Scientist: The target is a response regulator from an unclassified Sphingomonas.

Target sequence: MHALIIENQFLIATHVEDCLRDLRYKSFDVVETQEASIAAAEEHCPDLITADHKLALGTGVDAIHAICADRNIPFVLITCYPKEVERELPDAKILAKPISSDALSDAVREAVAAVGKTSGSQHADI

Starting minibinder: NPHKSPREIAKEGYKRYANSEKFRKMFIEIAEEKGYGDIAFNVYTDKQLRQFVEVYNETKRRLGLN

In silico complex, binder last:
């Protein structure tokens, strides 16, 4: 399985990657901007997206809207500002930093399960 | 090589910080004592990387960890 990690801090990106390896993700793209995330998803469609909301250029929410417009990809938002993201994506799985391995594992499983239950569309859950 | 780089030490430290409330609380206290603020959320430069490693090593020392 392939994961796209949208995060501009290398320590946080590495931590997320390590946690996702324990969840059977073996292939990764790590990107720091909204534009780079869209390009990476076009080149190699991910099975999961994790995204920080505040990026060097753009936002994680806008990146997810663009990538998931026509595709059912589970996603988790990771942020220092959960209330701001909740207003834009009220049904999204949102984790506040710092992210424990257990909290990330639970959020990923919930996001993946939600896509499987709704005729394979996370659009219905957003 | 048995010597870990500052980046390798910081990756180890962030994992402990994220997964242990006891470690995280001590880490935050030490970071405040040193005047580094929210260093765990602000590692972009080599200086900030060294500050993170410094706090991590002191946290290990105060908690009796290796």

Colleague: Every structure and effect on binding here is a computed prediction, not a measurement.

Scientist: How would the binder swap N19S change engagement with the target?

Colleague: It weakens predicted engagement. Binder Asn19, in helix 1, hydrogen-bonds to both the backbone and side chain of target Ser101. Serine keeps no steady contact, probably because it is too short. The starting design remains the parent, on which mutants are built.

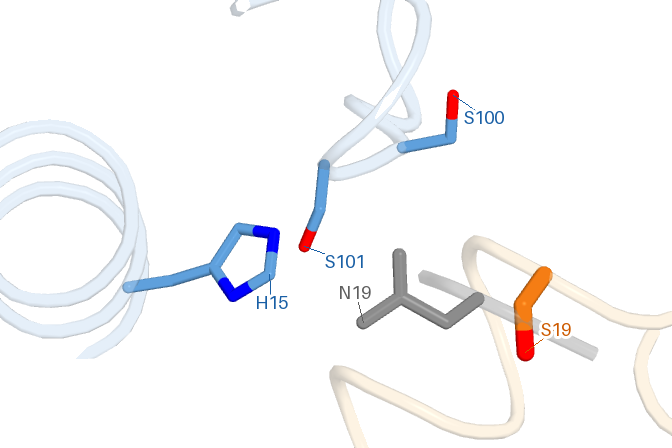
N19S beside target His15, Ser100 and Ser101, with the old side chain gray, the new one orange and target residues blue. These views use one predicted model apiece and draw its polar contacts as dashes; some don't hold up in repeat predictions, and the text doesn't count them.

Scientist: Is R7K likely to harm binding?

Colleague: No, it is predicted to be neutral. Arginine and lysine both rest against target Phe10 from helix 1, presumably through their similar hydrocarbon stems. The parent keeps Arg7.

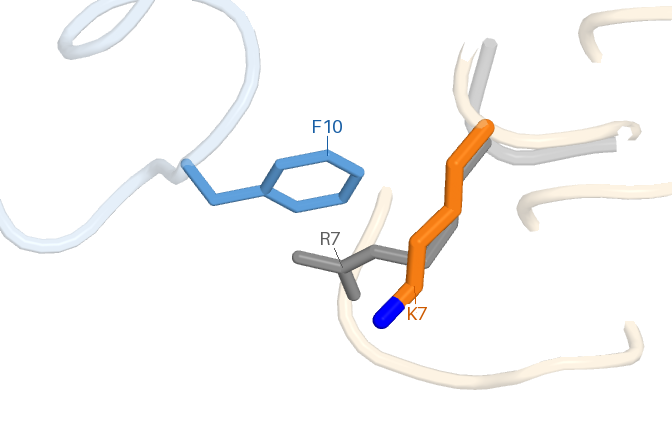
R7K beside target Phe10.

Scientist: How would you describe the impact of Y44K with L49I?

Colleague: Positive, by prediction. In binder helix 3, Ile49 settles against target Phe10, which leucine only grazes. In the binder's loop, Lys44 gives up tyrosine's hydrogen bond and packing with target Gln9, and Phe41 loses its backbone bond to that residue. Meanwhile, binder Lys11 reaches target Phe10, and binder Lys15 forms a salt bridge with target Asp18. The gains seem to outweigh the losses, though neither swap can be credited alone. This mutant becomes the parent.

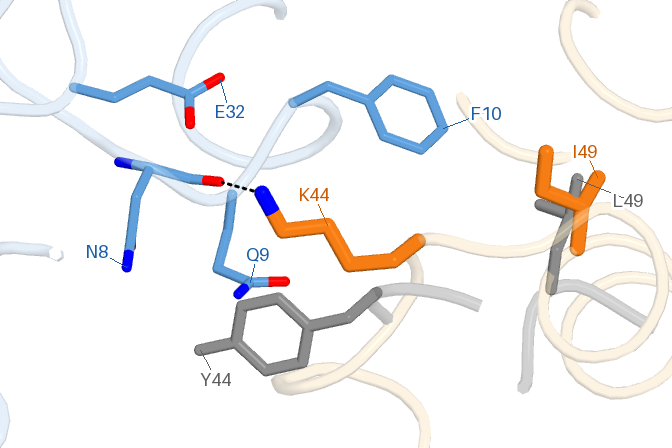
Y44K and L49I with target Asn8, Gln9, Phe10 and Glu32.

Scientist: For F52I, which way does binding move?

Colleague: Downward: modelled binding deteriorates. Binder Phe52, in helix 3, lies against target Leu11, which the smaller isoleucine hardly reaches, probably leaving that hydrophobic side chain less covered. The salt bridge to target Asp18 also passes from binder Lys15 to Lys11, which leaves target Phe10. The parent stands.

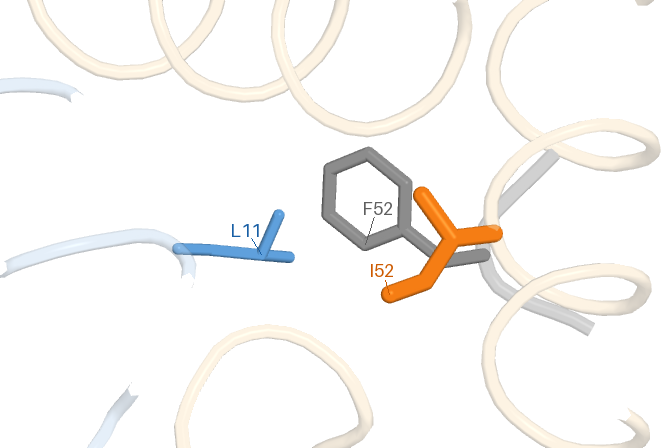
F52I beside target Leu11.

Scientist: Does N42D with V43F hurt binding?

Colleague: Yes, predicted binding falls sharply. In the binder's loop, Asp42 makes closer contact with target Gln9. Binder Phe43 still meets target Leu11, but loses valine's backbone hydrogen bond to target Gln9 and its contact with target Phe10. Binder Phe41 gains backbone bonds to the target, while binder Ile49 loses its packing. The loop seems to shift, whether from added bulk or charge, and neither swap is kept.

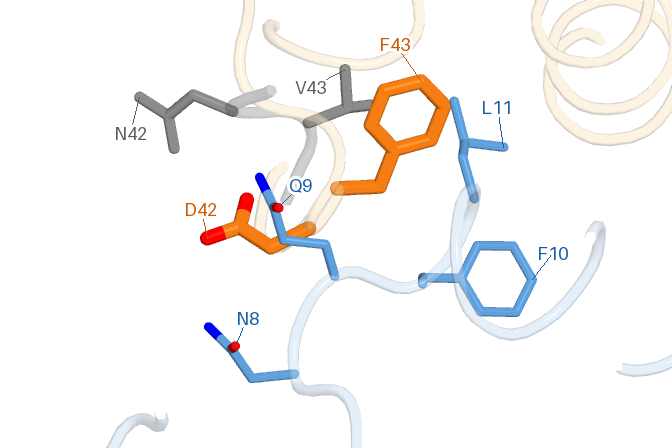
N42D and V43F with target Asn8, Gln9, Phe10 and Leu11.

Scientist: How would E21K change engagement?

Colleague: It leaves computed engagement about the same. Neither residue at this helix 2 position has a lasting target contact, which may be why reversing the charge matters little. The parent keeps Glu21.

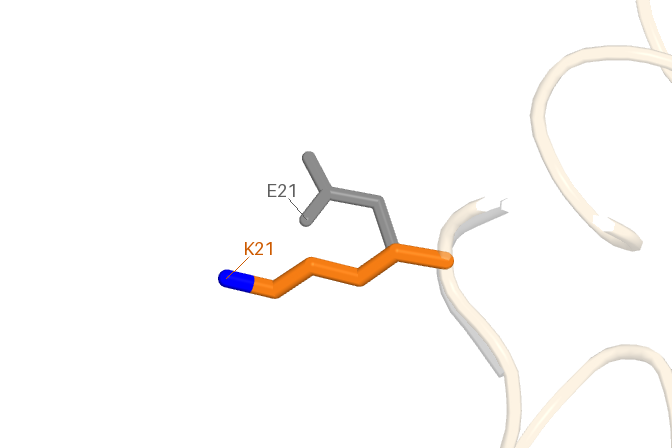
E21K, with no target residue near enough to draw.

Scientist: Is R7E likely to be harmful?

Colleague: No, it is expected to be neutral. Glutamate leans on target Phe10 as arginine and lysine do, suggesting that this contact is indifferent to charge. The parent is unchanged.

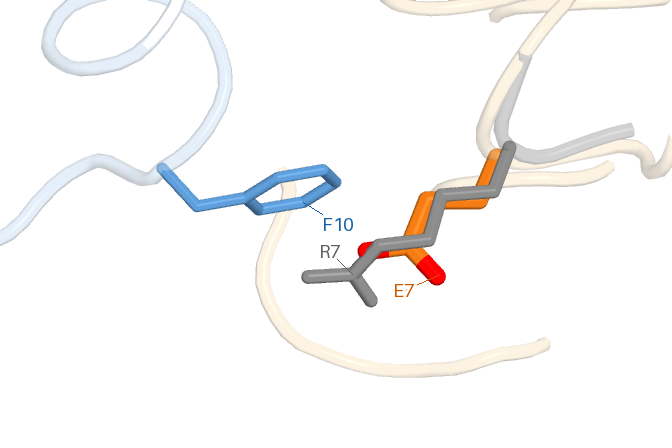
R7E beside target Phe10.

Scientist: What is the impact of K11R with K15Q?

Colleague: Negative, the prediction says. In binder helix 1, Arg11 keeps contact with target Thr14 and gains a salt bridge to target Asp18, but leaves target Phe10. Binder Gln15 offers that aspartate only a hydrogen bond, in place of lysine's salt bridge and packing. The relocated bridge may not repay the lost packing. Both swaps are dropped.

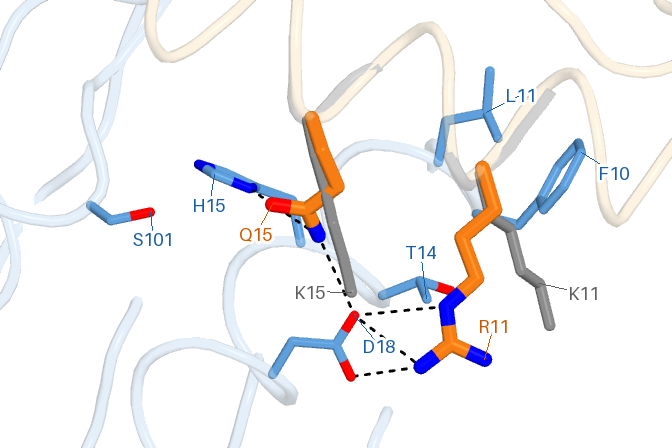
K11R and K15Q with target Phe10, Leu11, Thr14, His15, Asp18 and Ser101.

Scientist: In which direction does Y14M take binding?

Colleague: Downward, in the model. Binder Tyr14, in helix 1, spans target Leu11, Ile12 and His15. Methionine misses the isoleucine, and binder Lys11 slips off target Phe10. A broad ring probably fills this patch better than a slim, flexible chain, and the parent retains tyrosine.

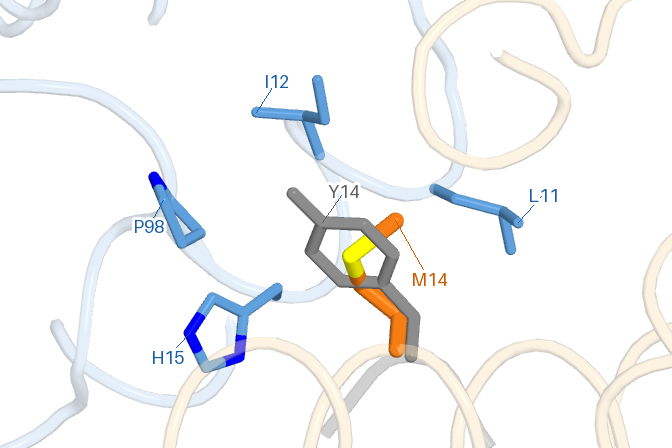
Y14M with target Leu11, Ile12, His15 and Pro98.

Scientist: Does V43S hurt binding?

Colleague: No, it is predicted to help. Like valine, binder Ser43 touches target Leu11 and bonds through its backbone to target Gln9. Its hydroxyl now hydrogen-bonds to the backbone of target Phe10 and Leu11, and its own backbone also bonds to that of Phe10. A small polar residue seems to suit the start of this target helix, where backbone amides need partners. Binder Ile49 also shifts from target Phe10 to Leu11. This mutant is the new parent.

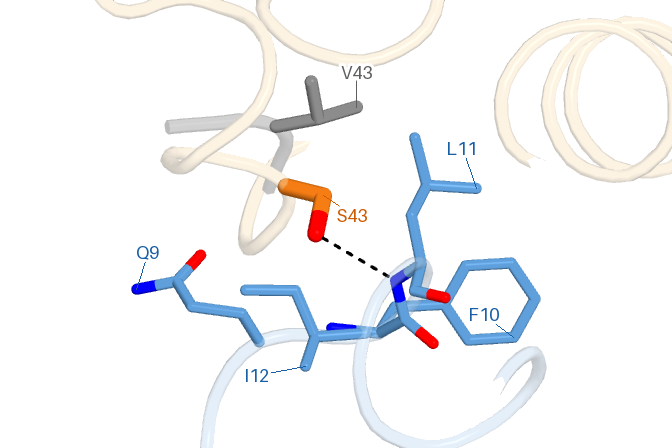
V43S with target Gln9, Phe10, Leu11 and Ile12.

Scientist: How would F41L with S43V change engagement?

Colleague: It weakens modelled engagement. Restoring valine removes the hydrogen bonds that serine adds, while binder Leu41 contacts target Cys80 instead of Lys97. The earlier valine and serine comparison points to those lost bonds, though leucine's share is unknown. The parent stays.

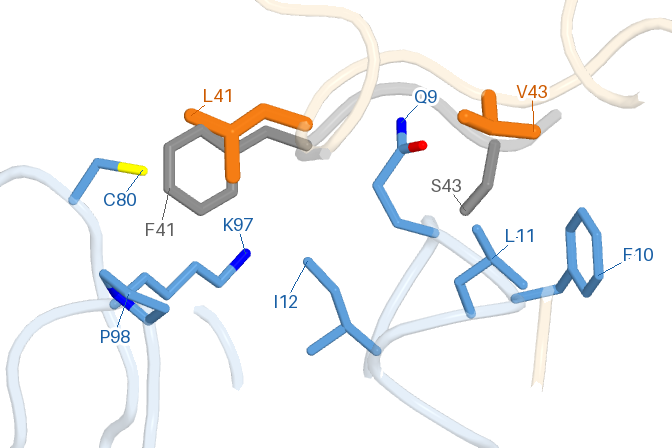
F41L and S43V with target Gln9, Phe10, Leu11, Ile12, Cys80, Lys97 and Pro98.

Scientist: Is R7Q with N42D likely to be harmful?

Colleague: Yes, the predicted harm is large. Binder Gln7 still meets target Phe10, and binder Asp42, like asparagine, only brushes target Gln9. Yet binder Ser43 loses its bonds to the backbone of target Phe10 and Leu11. Since position 7 tolerates other swaps and both N42D mutants fare badly, I suspect the aspartate, but it never appears alone. Neither swap carries forward.

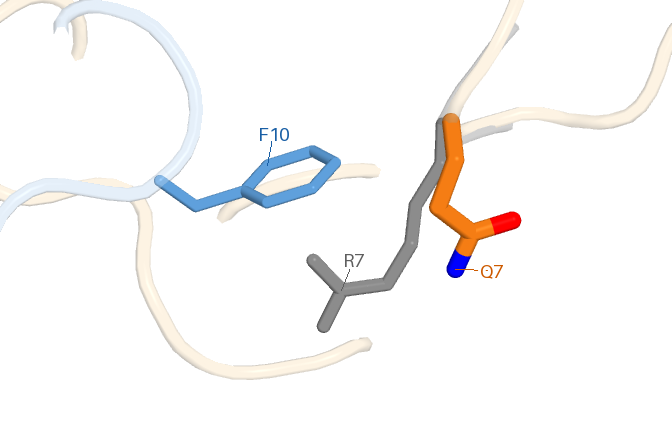
R7Q beside target Phe10.

Scientist: How would you describe the impact of K11N with Y17W?

Colleague: Strongly negative, as computed. Both helix 1 positions keep their partners: target Phe10 and Thr14 for binder Asn11, and target Pro98 for binder Trp17. Binder Ser43 again loses its hold on the target backbone, though the local contacts don't explain why. The parent is unchanged.

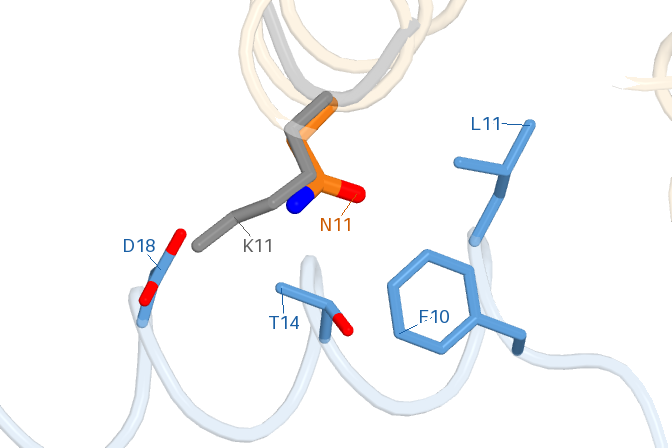
K11N with target Phe10, Leu11, Thr14 and Asp18.

Scientist: For K44A, which way does binding go?

Colleague: Predicted binding goes down. In the current parent, loop residue Lys44 lies along target Gln9 and forms a salt bridge with target Glu32. Alanine makes only a backbone hydrogen bond to that glutamine, so the lost reach and charge probably matter. Lysine stays.

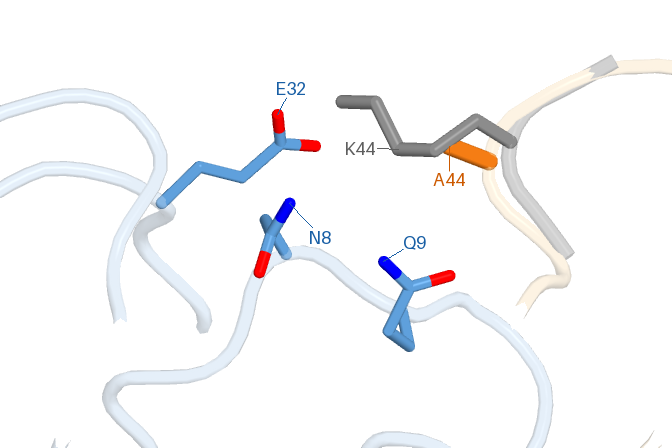
K44A with target Asn8, Gln9 and Glu32.

Scientist: Does F41D hurt binding?

Colleague: No, modelled binding is essentially unchanged. Binder Phe41 rests on target Lys97, whereas aspartate only skims the nearby surface. The ring's contact appears dispensable, but the parent keeps it.

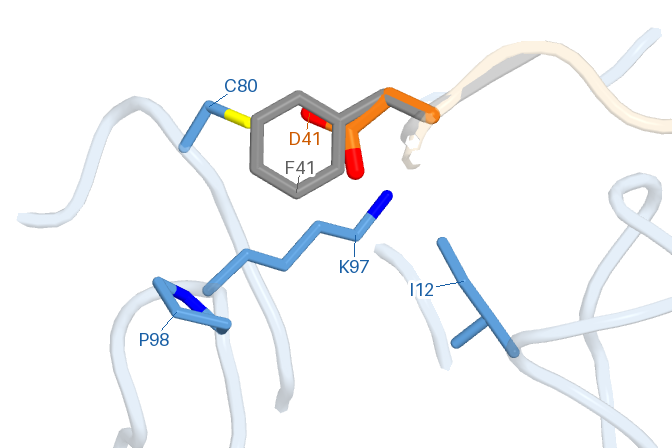
F41D with target Ile12, Cys80, Lys97 and Pro98.

Scientist: How would S43R change engagement?

Colleague: It greatly weakens predicted engagement. Binder Arg43 touches target Leu11 but makes none of serine's hydrogen bonds. Binder Lys44 comes off target Gln9, while binder Phe41 gains contact with target Gln9 and Ile12. Arginine is probably too large to tuck against the helix start, and the parent keeps serine.

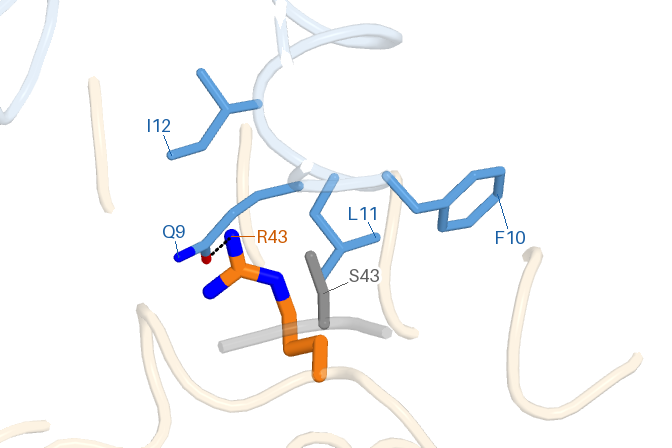
S43R with target Gln9, Phe10, Leu11 and Ile12.

Scientist: Is A18V likely to be harmful?

Colleague: No, it is expected to be beneficial. Binder Ala18, in helix 1, reaches only target His15, while valine also meets target Ile99 and Ser100. Its extra methyl groups plausibly fill spare room there. The swap is kept.

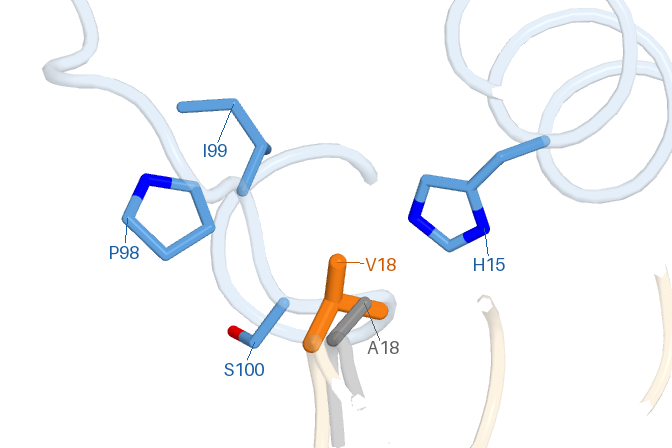
A18V with target His15, Pro98, Ile99 and Ser100.

Scientist: Which design is best overall?

Colleague: That last mutant, carrying A18V, V43S, Y44K and L49I. It is predicted to bind far better than the start, with a confidently modelled interface.

Final sequence: NPHKSPREIAKEGYKRYVNSEKFRKMFIEIAEEKGYGDIAFNSKTDKQIRQFVEVYNETKRRLGLN

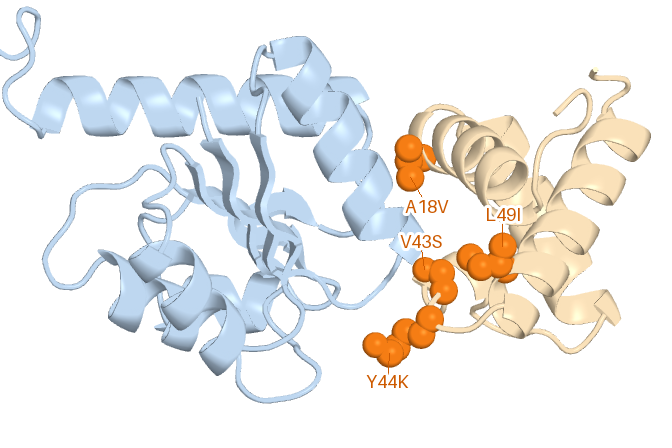
The final complex, with the target pale blue, the binder pale orange and side chains that differ from the start as orange spheres.

Scientist: What does this target want from a binder?

Colleague: The predictions favor hydrophobic cover for target Phe10, Leu11 and Ile12, here from aromatic residues at binder positions 14 and 52, alongside Ile49. In the binder's loop, they favor small, polar Ser43 against the target backbone and long, positive Lys44 near target Glu32. On binder helix 1, they favor compact, nonpolar Val18, hydrogen-bonding Asn19 beside target Ser101, and keeping Lys11 and Lys15. Binder positions 7, 21 and 41 look more tolerant.

They disfavor bulk at binder position 43, losing the rings at 14 or 52, and shortening 19 or 44. N42D and the K11N and Y17W pair also warrant caution, though that evidence comes only from double swaps.